Client: The target is a SnoaL-like domain-containing protein from Bacillota.

Target sequence: METSLLPKVIQHFITAANKPDPDAYVNCFSEDAIVHDEGKEWAGKAAISKWSAGHHFSVHITLEPEQHKEHEGETIVAFKVDGDFDKTGLPDPLYLDFYFQLRDDKIKQLAIRLSTGWT

Starting minibinder sequence: GIPELEALDRRLKAEMDAVAAEAEIAFKADLRAPKAVKDNGHLPADQRRLNELRDKFMRLVRRIETYQARLARVRRRIRELRAQ

The two are predicted to dock like this:
Amino acid sequence: METSLLPKVIQHFITAANKPDPDAYVNCFSEDAIVHDEGKEWAGKAAISKWSAGHHFSVHITLEPEQHKEHEGETIVAFKVDGDFDKTGLPDPLYLDFYFQLRDDKIKQLAIRLSTGWT
Amino acid sequence: GIPELEALDRRLKAEMDAVAAEAEIAFKADLRAPKAVKDNGHLPADQRRLNELRDKFMRLVRRIETYQARLARVRRRIRELRAQ
């Protein structure tokens, strides 16, 4: 898919996620941003930095955007996920859906779900 | 009729989303578990736990696939009825 159609902050988020660049990744979030993942939340940049280190950078995750849509004020991106993990018996490809809420060209909220398909 | 099918769609979607949230937790645990096994010296009990985590994730994925198939049938039926 063509990433130039996504909001600029999300384009920067994807670049930082894949480079990898943890500081640029966290800078995509607003100061009061909240991440919802694994049934938990991380509020503020300090918590989000710790979350991203443990859930993304330490396991060398890459995110390849495949599809996106706008729904009820959210930008939703389906990412094909790869990384340094044993892929034996896992779905191929494995997809996560990222739900972005944006404010003032920053990510205000991010929620992550295992993709259930876009049908 | 269509209203009943739309109610079923909403219920199946909500149930599937709940399973998907559980599956994402299991995936993330599976993703991080190999480092812990390595740090503990590759004990046989740790390897069995890794296998159990992977099996749990895969069971949840299969449940999601079942919901996807049911949703596809419901949505197809709605389209057929609307075309009449």

Consultant: Every structure and binding effect here is computed rather than measured, so treat each as a presumably reasonable guess.

Client: What is the binding consequence of making A20I and F57Y together in the binder?

Consultant: Greatly reduced predicted binding. In the starting design, A20 on helix 1 only grazes target L114 and T116, while F57 on helix 2 rests against target L90 and P91. The variant cannot be placed reliably on the target, so there are no new contacts to read, and this pair alone cannot tell us which change is responsible. The start remains the parent, the best design so far.

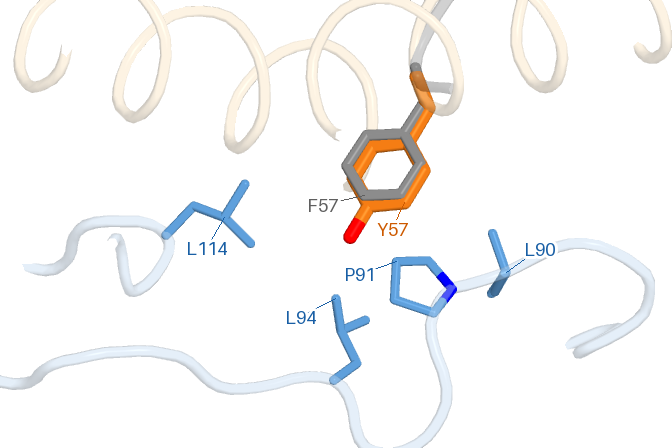
F57Y is laid onto the parent's pose near target L90, P91, L94 and L114, with the old side chain gray, the new one orange and target residues blue. Throughout, dashed lines are the polar contacts of just the one model drawn; the discussion ignores those that don't recur across predictions.

Client: With F57Y alone, would the binder hold the target more firmly?

Consultant: No, far less firmly in the prediction, again without a dependable bound arrangement. Tyrosine adds only a hydroxyl, so the nonpolar surface of target L90 and P91 probably accommodates that polar group poorly. This change is enough to account for the previous loss, leaving the effect of A20I unknown. F57 stays.

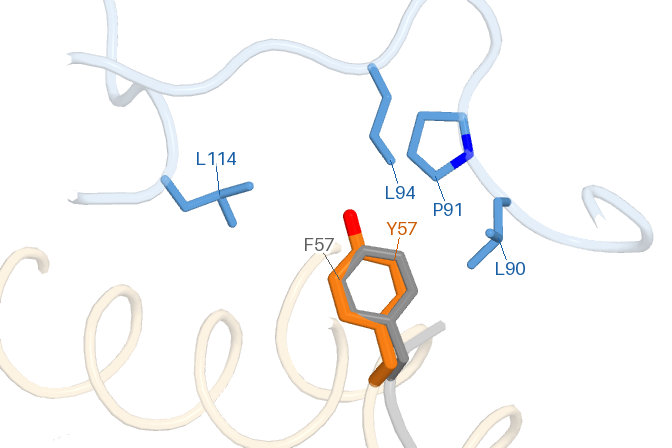
F57Y is shown with target L90, P91, L94 and L114.

Client: Does D30Y leave binding intact?

Consultant: Yes, and it greatly improves predicted binding. D30, on helix 1, has no lasting contact with the target. Y30 lies against target loop residues F85, D86 and L90 and hydrogen bonds to the D86 backbone. The ring plausibly fills empty space while removing a negative charge near that aspartate. Elsewhere, binder K28 gains packing against target D37 and binder F57 against target L94, although binder E24 and M58 each give up a contact. This variant becomes the parent.

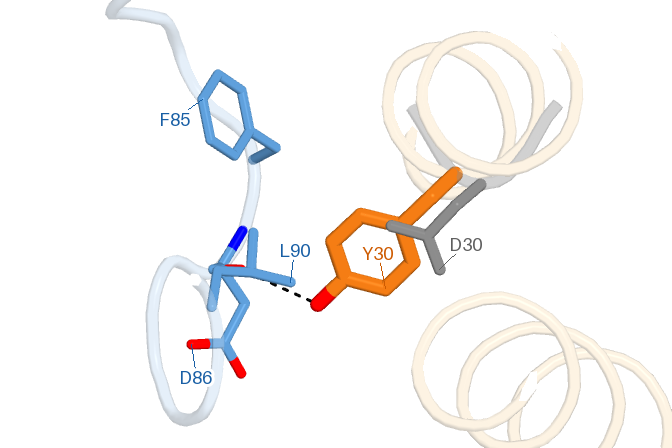
D30Y is shown with target F85, D86 and L90.

Client: Where does M16I belong: stronger binder, weaker binder or no change?

Consultant: No real change is predicted. Both methionine and isoleucine at this helix 1 position touch target T116, which suggests that either nonpolar shape serves. Other contacts shift both ways: binder P34 meets target D84, for instance, while binder F27 loses its packing with target F85. The parent keeps M16.

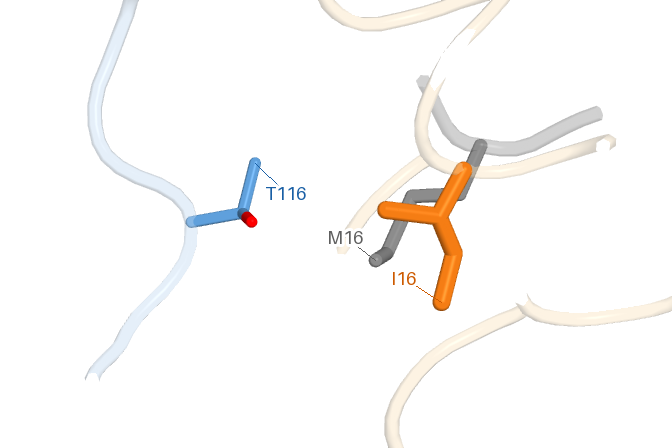
M16I is shown beside target T116.

Client: How would you summarise the effect of Y30N?

Consultant: Sharply reduced predicted binding. The parent's tyrosine covers target F85, D86 and L90 and bonds to the D86 backbone, whereas the asparagine variant has no trustworthy placement. Asparagine can form hydrogen bonds too, but probably lacks the reach and broad surface needed here. Simply having no negative charge at position 30 appears insufficient, and Y30 stays.

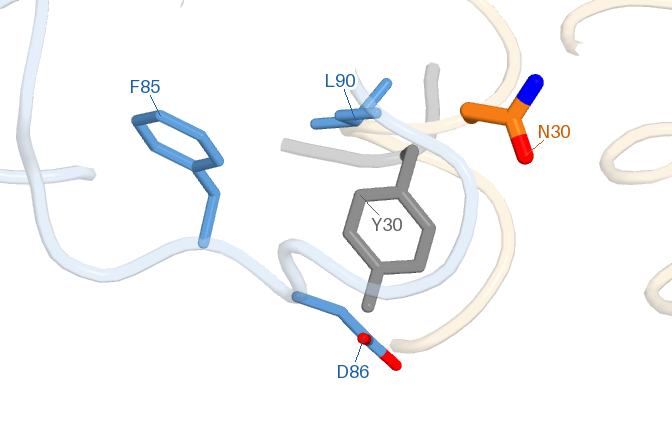
Y30N is shown with target F85, D86 and L90.

Client: Would Y30H give a firmer hold?

Consultant: No, the modelled hold is less firm, though the loss is milder than with asparagine. H30 still sits against target D86 and L90, but lacks tyrosine's contact with F85 and its backbone hydrogen bond. Binder K28 and V61 also lose packing, while binder L31 gains some with target V59. A smaller ring seems to do only part of the job, so the parent is unchanged.

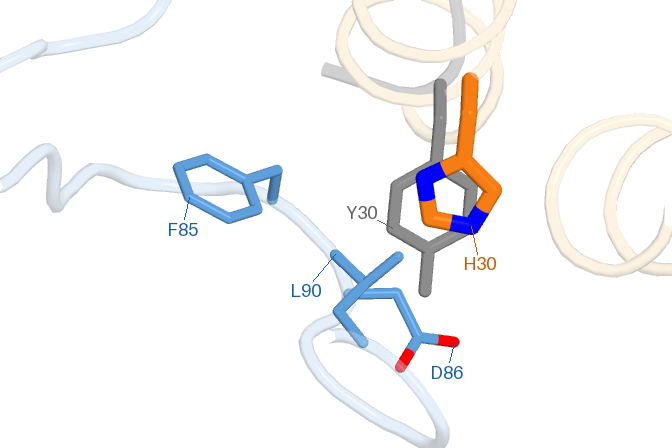
Y30H is shown with target F85, D86 and L90.

Client: Is binding preserved with Q68N?

Consultant: Yes, it is predicted to be essentially untouched. Q68 on helix 2 hydrogen bonds to the backbone of target T116, and N68 does the same. Asparagine carries the same amide on a side chain one carbon shorter, and apparently still reaches. The parent keeps Q68.

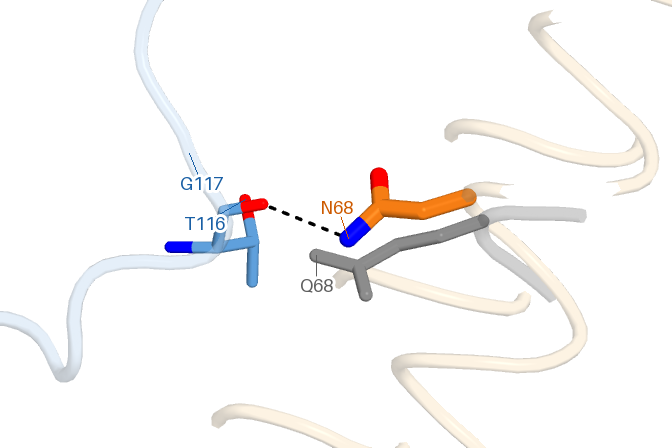
Q68N is shown with target T116 and G117.

Client: Is L71I a stronger binder, a weaker one or neither?

Consultant: Neither, by prediction. This helix 2 position makes no sustained contact with the target as leucine or isoleucine. Moving a branch within a nonpolar side chain presumably alters little that the target can feel, and the change is not carried forward.

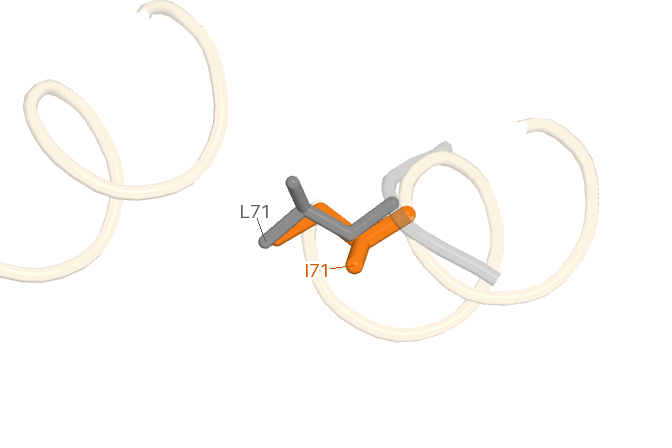
L71I is shown with no target residue close enough to draw.

Client: What does E24L mean for binding?

Consultant: Enhanced predicted binding. E24 on helix 1 leans on target R113 and L114, but also puts its negative charge near target D37. L24 only brushes target D37, E38, L96, I112, R113 and L114. With such light contacts, relief of charge repulsion is a likelier explanation than tight packing. The gain comes even though binder K28 loses packing with target D37 and binder R32 loses its hydrogen bond to target H55. E24L joins D30Y in the parent.

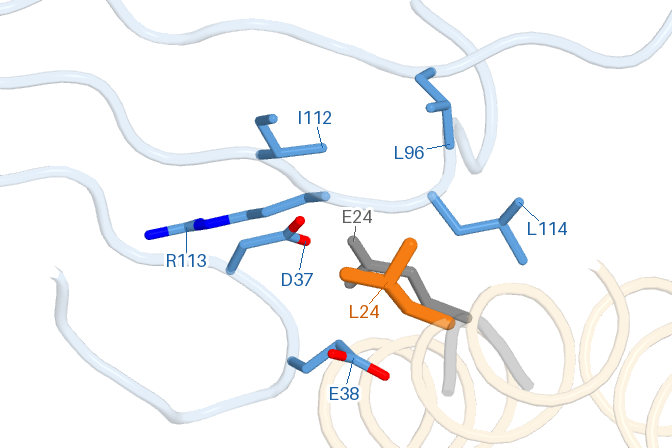
E24L is shown with target D37, E38, L96, I112, R113 and L114.

Client: If the binder carried K28H, would it grip more firmly?

Consultant: No, it is expected to grip far less firmly. K28 on helix 1 forms a salt bridge with target D37 and lies along target E38. H28 still touches E38 and also meets target H55, but the salt bridge is gone. Histidine is shorter and mostly uncharged at neutral pH, so it is probably a poor partner for this acidic patch. New packing between binder L24 and target I112 does not make up the difference, and K28 stays.

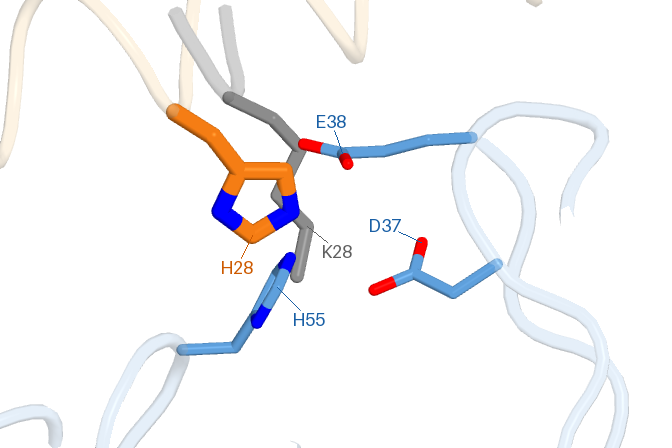
K28H is shown with target D37, E38 and H55.

Client: Do A36I and L43P together leave binding intact?

Consultant: Yes, computed binding is about the same. Position 36 is on helix 1 and position 43 is in a binder loop, and neither engages the target steadily before or after. Loops often accept proline more readily than helices do, which may explain why it is tolerated. Neither change is kept.

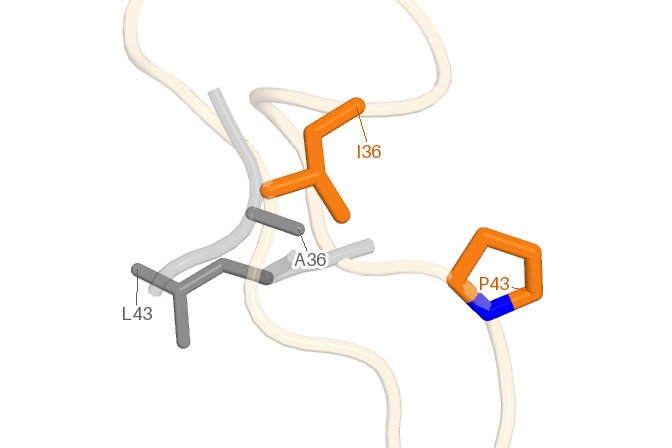
A36I and L43P are shown with no target residue near enough to draw.

Client: Which bin takes L43A with Q68R: stronger, weaker or no change?

Consultant: No appreciable change in predicted binding. Binder loop position 43 still has no regular partner on the target. R68 retains the hydrogen bond to the backbone of target T116 and adds packing against that residue, but the extra contact brings the pair no evident benefit. The parent stays as it is.

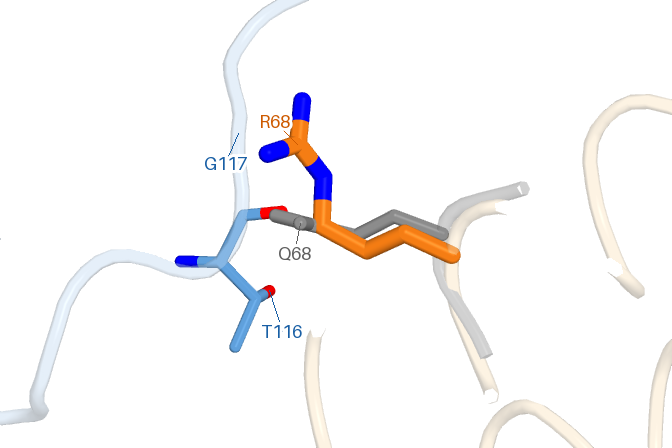
Q68R is shown with target T116 and G117.

Client: What is the consequence of combining P34S and Q68N?

Consultant: Binding is predicted to be enhanced. P34 on helix 1 has no stable target contact in the parent, whereas S34 nestles against target F85 and hydrogen bonds to the backbone of target D86. N68 keeps the existing bond to target T116. Nearby on helix 1, K35 now reaches target S58 and K38 bonds to the backbone of target D84. Binder L24 also gains packing with target I112, while binder M58 loses it with target L90.

Because Q68N alone makes little difference in an earlier parent, P34S is the likelier cause, though no variant isolates it. Proline disrupts backbone hydrogen bonding in a helix, so replacing it may let this stretch settle against the target loop. Both changes enter the parent.

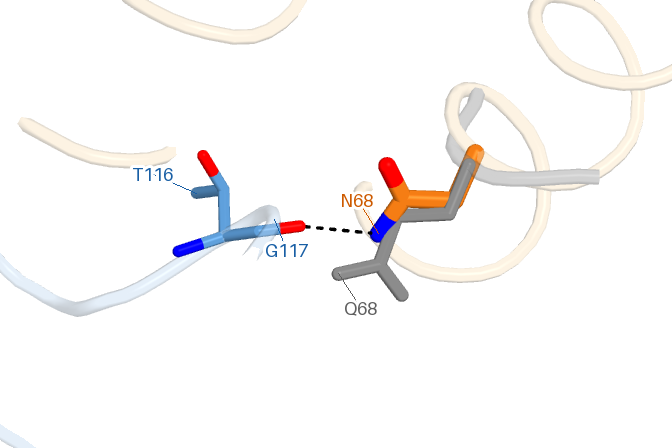
Q68N is shown beside target T116 and G117.

Client: Would the binder hold on more firmly with L50K?

Consultant: No, about as firmly as before, according to the prediction. L50 on helix 2 touches target D86, and K50 keeps that contact while adding a salt bridge. The attraction may be offset by the cost of drawing charged groups away from water. Binder R54 also gains packing with target L90 as binder L31 loses it with target I61. L50 is retained.

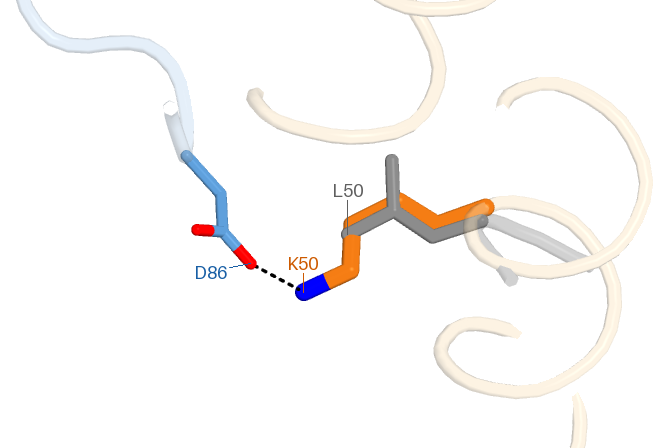
L50K is shown beside target D86.

Client: Does K38S leave binding intact?

Consultant: Yes, predicted binding is essentially untouched. K38 on helix 1 makes both a salt bridge and a backbone hydrogen bond with target D84, while S38 has no persistent contact. Those bonds seem to contribute little overall, perhaps because water competes well for them. The parent keeps K38.

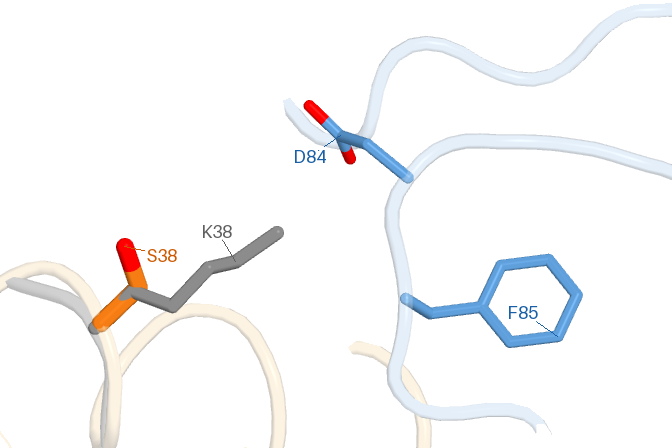
K38S is shown with target D84 and F85.

Client: How would you sort A26V with K38S: stronger, weaker or unchanged?

Consultant: Roughly unchanged in the prediction. Position 26 on helix 1 has no steady target partner as alanine or valine, and S38 again gives up the bonds to target D84. This supports the view that those bonds are dispensable. Neither change is adopted.

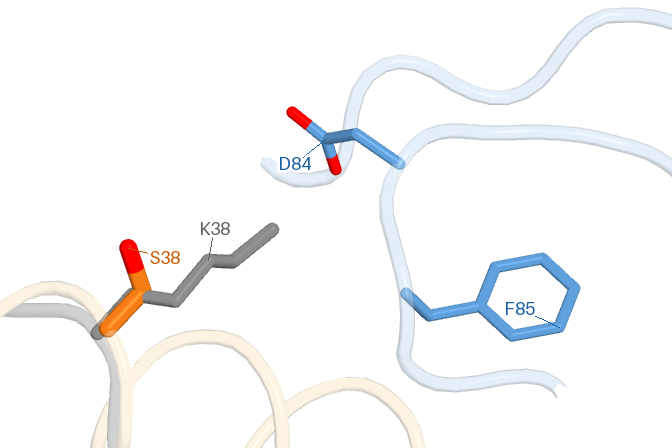
K38S is shown beside target D84 and F85.

Client: Which design is best overall?

Consultant: The one carrying E24L, D30Y, P34S and Q68N. It is predicted to bind far better than the start, and its interface is modelled with confidence.

Final sequence: GIPELEALDRRLKAEMDAVAAEALIAFKAYLRASKAVKDNGHLPADQRRLNELRDKFMRLVRRIETYNARLARVRRRIRELRAQ

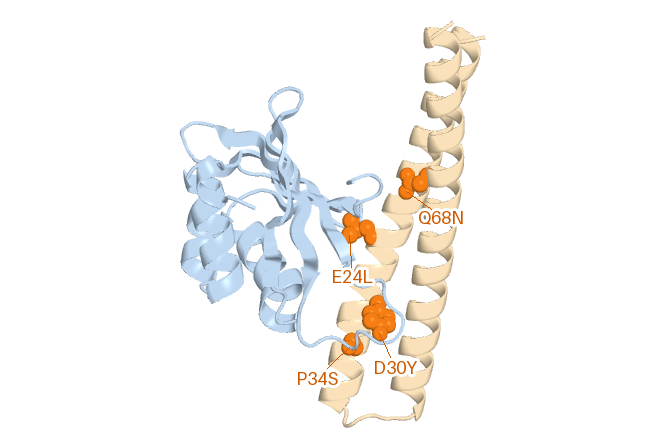
The whole final complex is shown with the target pale blue, the binder pale orange and the side chains changed by E24L, D30Y, P34S and Q68N as orange spheres.

Client: What does this target want from a binder?

Consultant: The predictions favor close coverage of the target loop from F85 to P91. Binder position 30 does best with tyrosine, which offers a broad ring and a hydrogen bond to the target backbone. Position 57 favors phenylalanine against target L90 and P91, and serine at 34 probably suits the same loop better than proline. Binder F27 and L31 add nonpolar packing around target F85, though no variant probes them.

At the target's acidic D37 and E38, the predictions favor a long, positive lysine at binder position 28 and an uncharged leucine at 24. Binder positions 16, 38, 50 and 68 tolerate the alternatives tried, so an added or lost salt bridge need not matter everywhere. The things to avoid, on these predictions, are a hydroxyl on the ring at 57, a smaller polar side chain at 30, a negative charge at 24 and loss of the salt bridge from 28.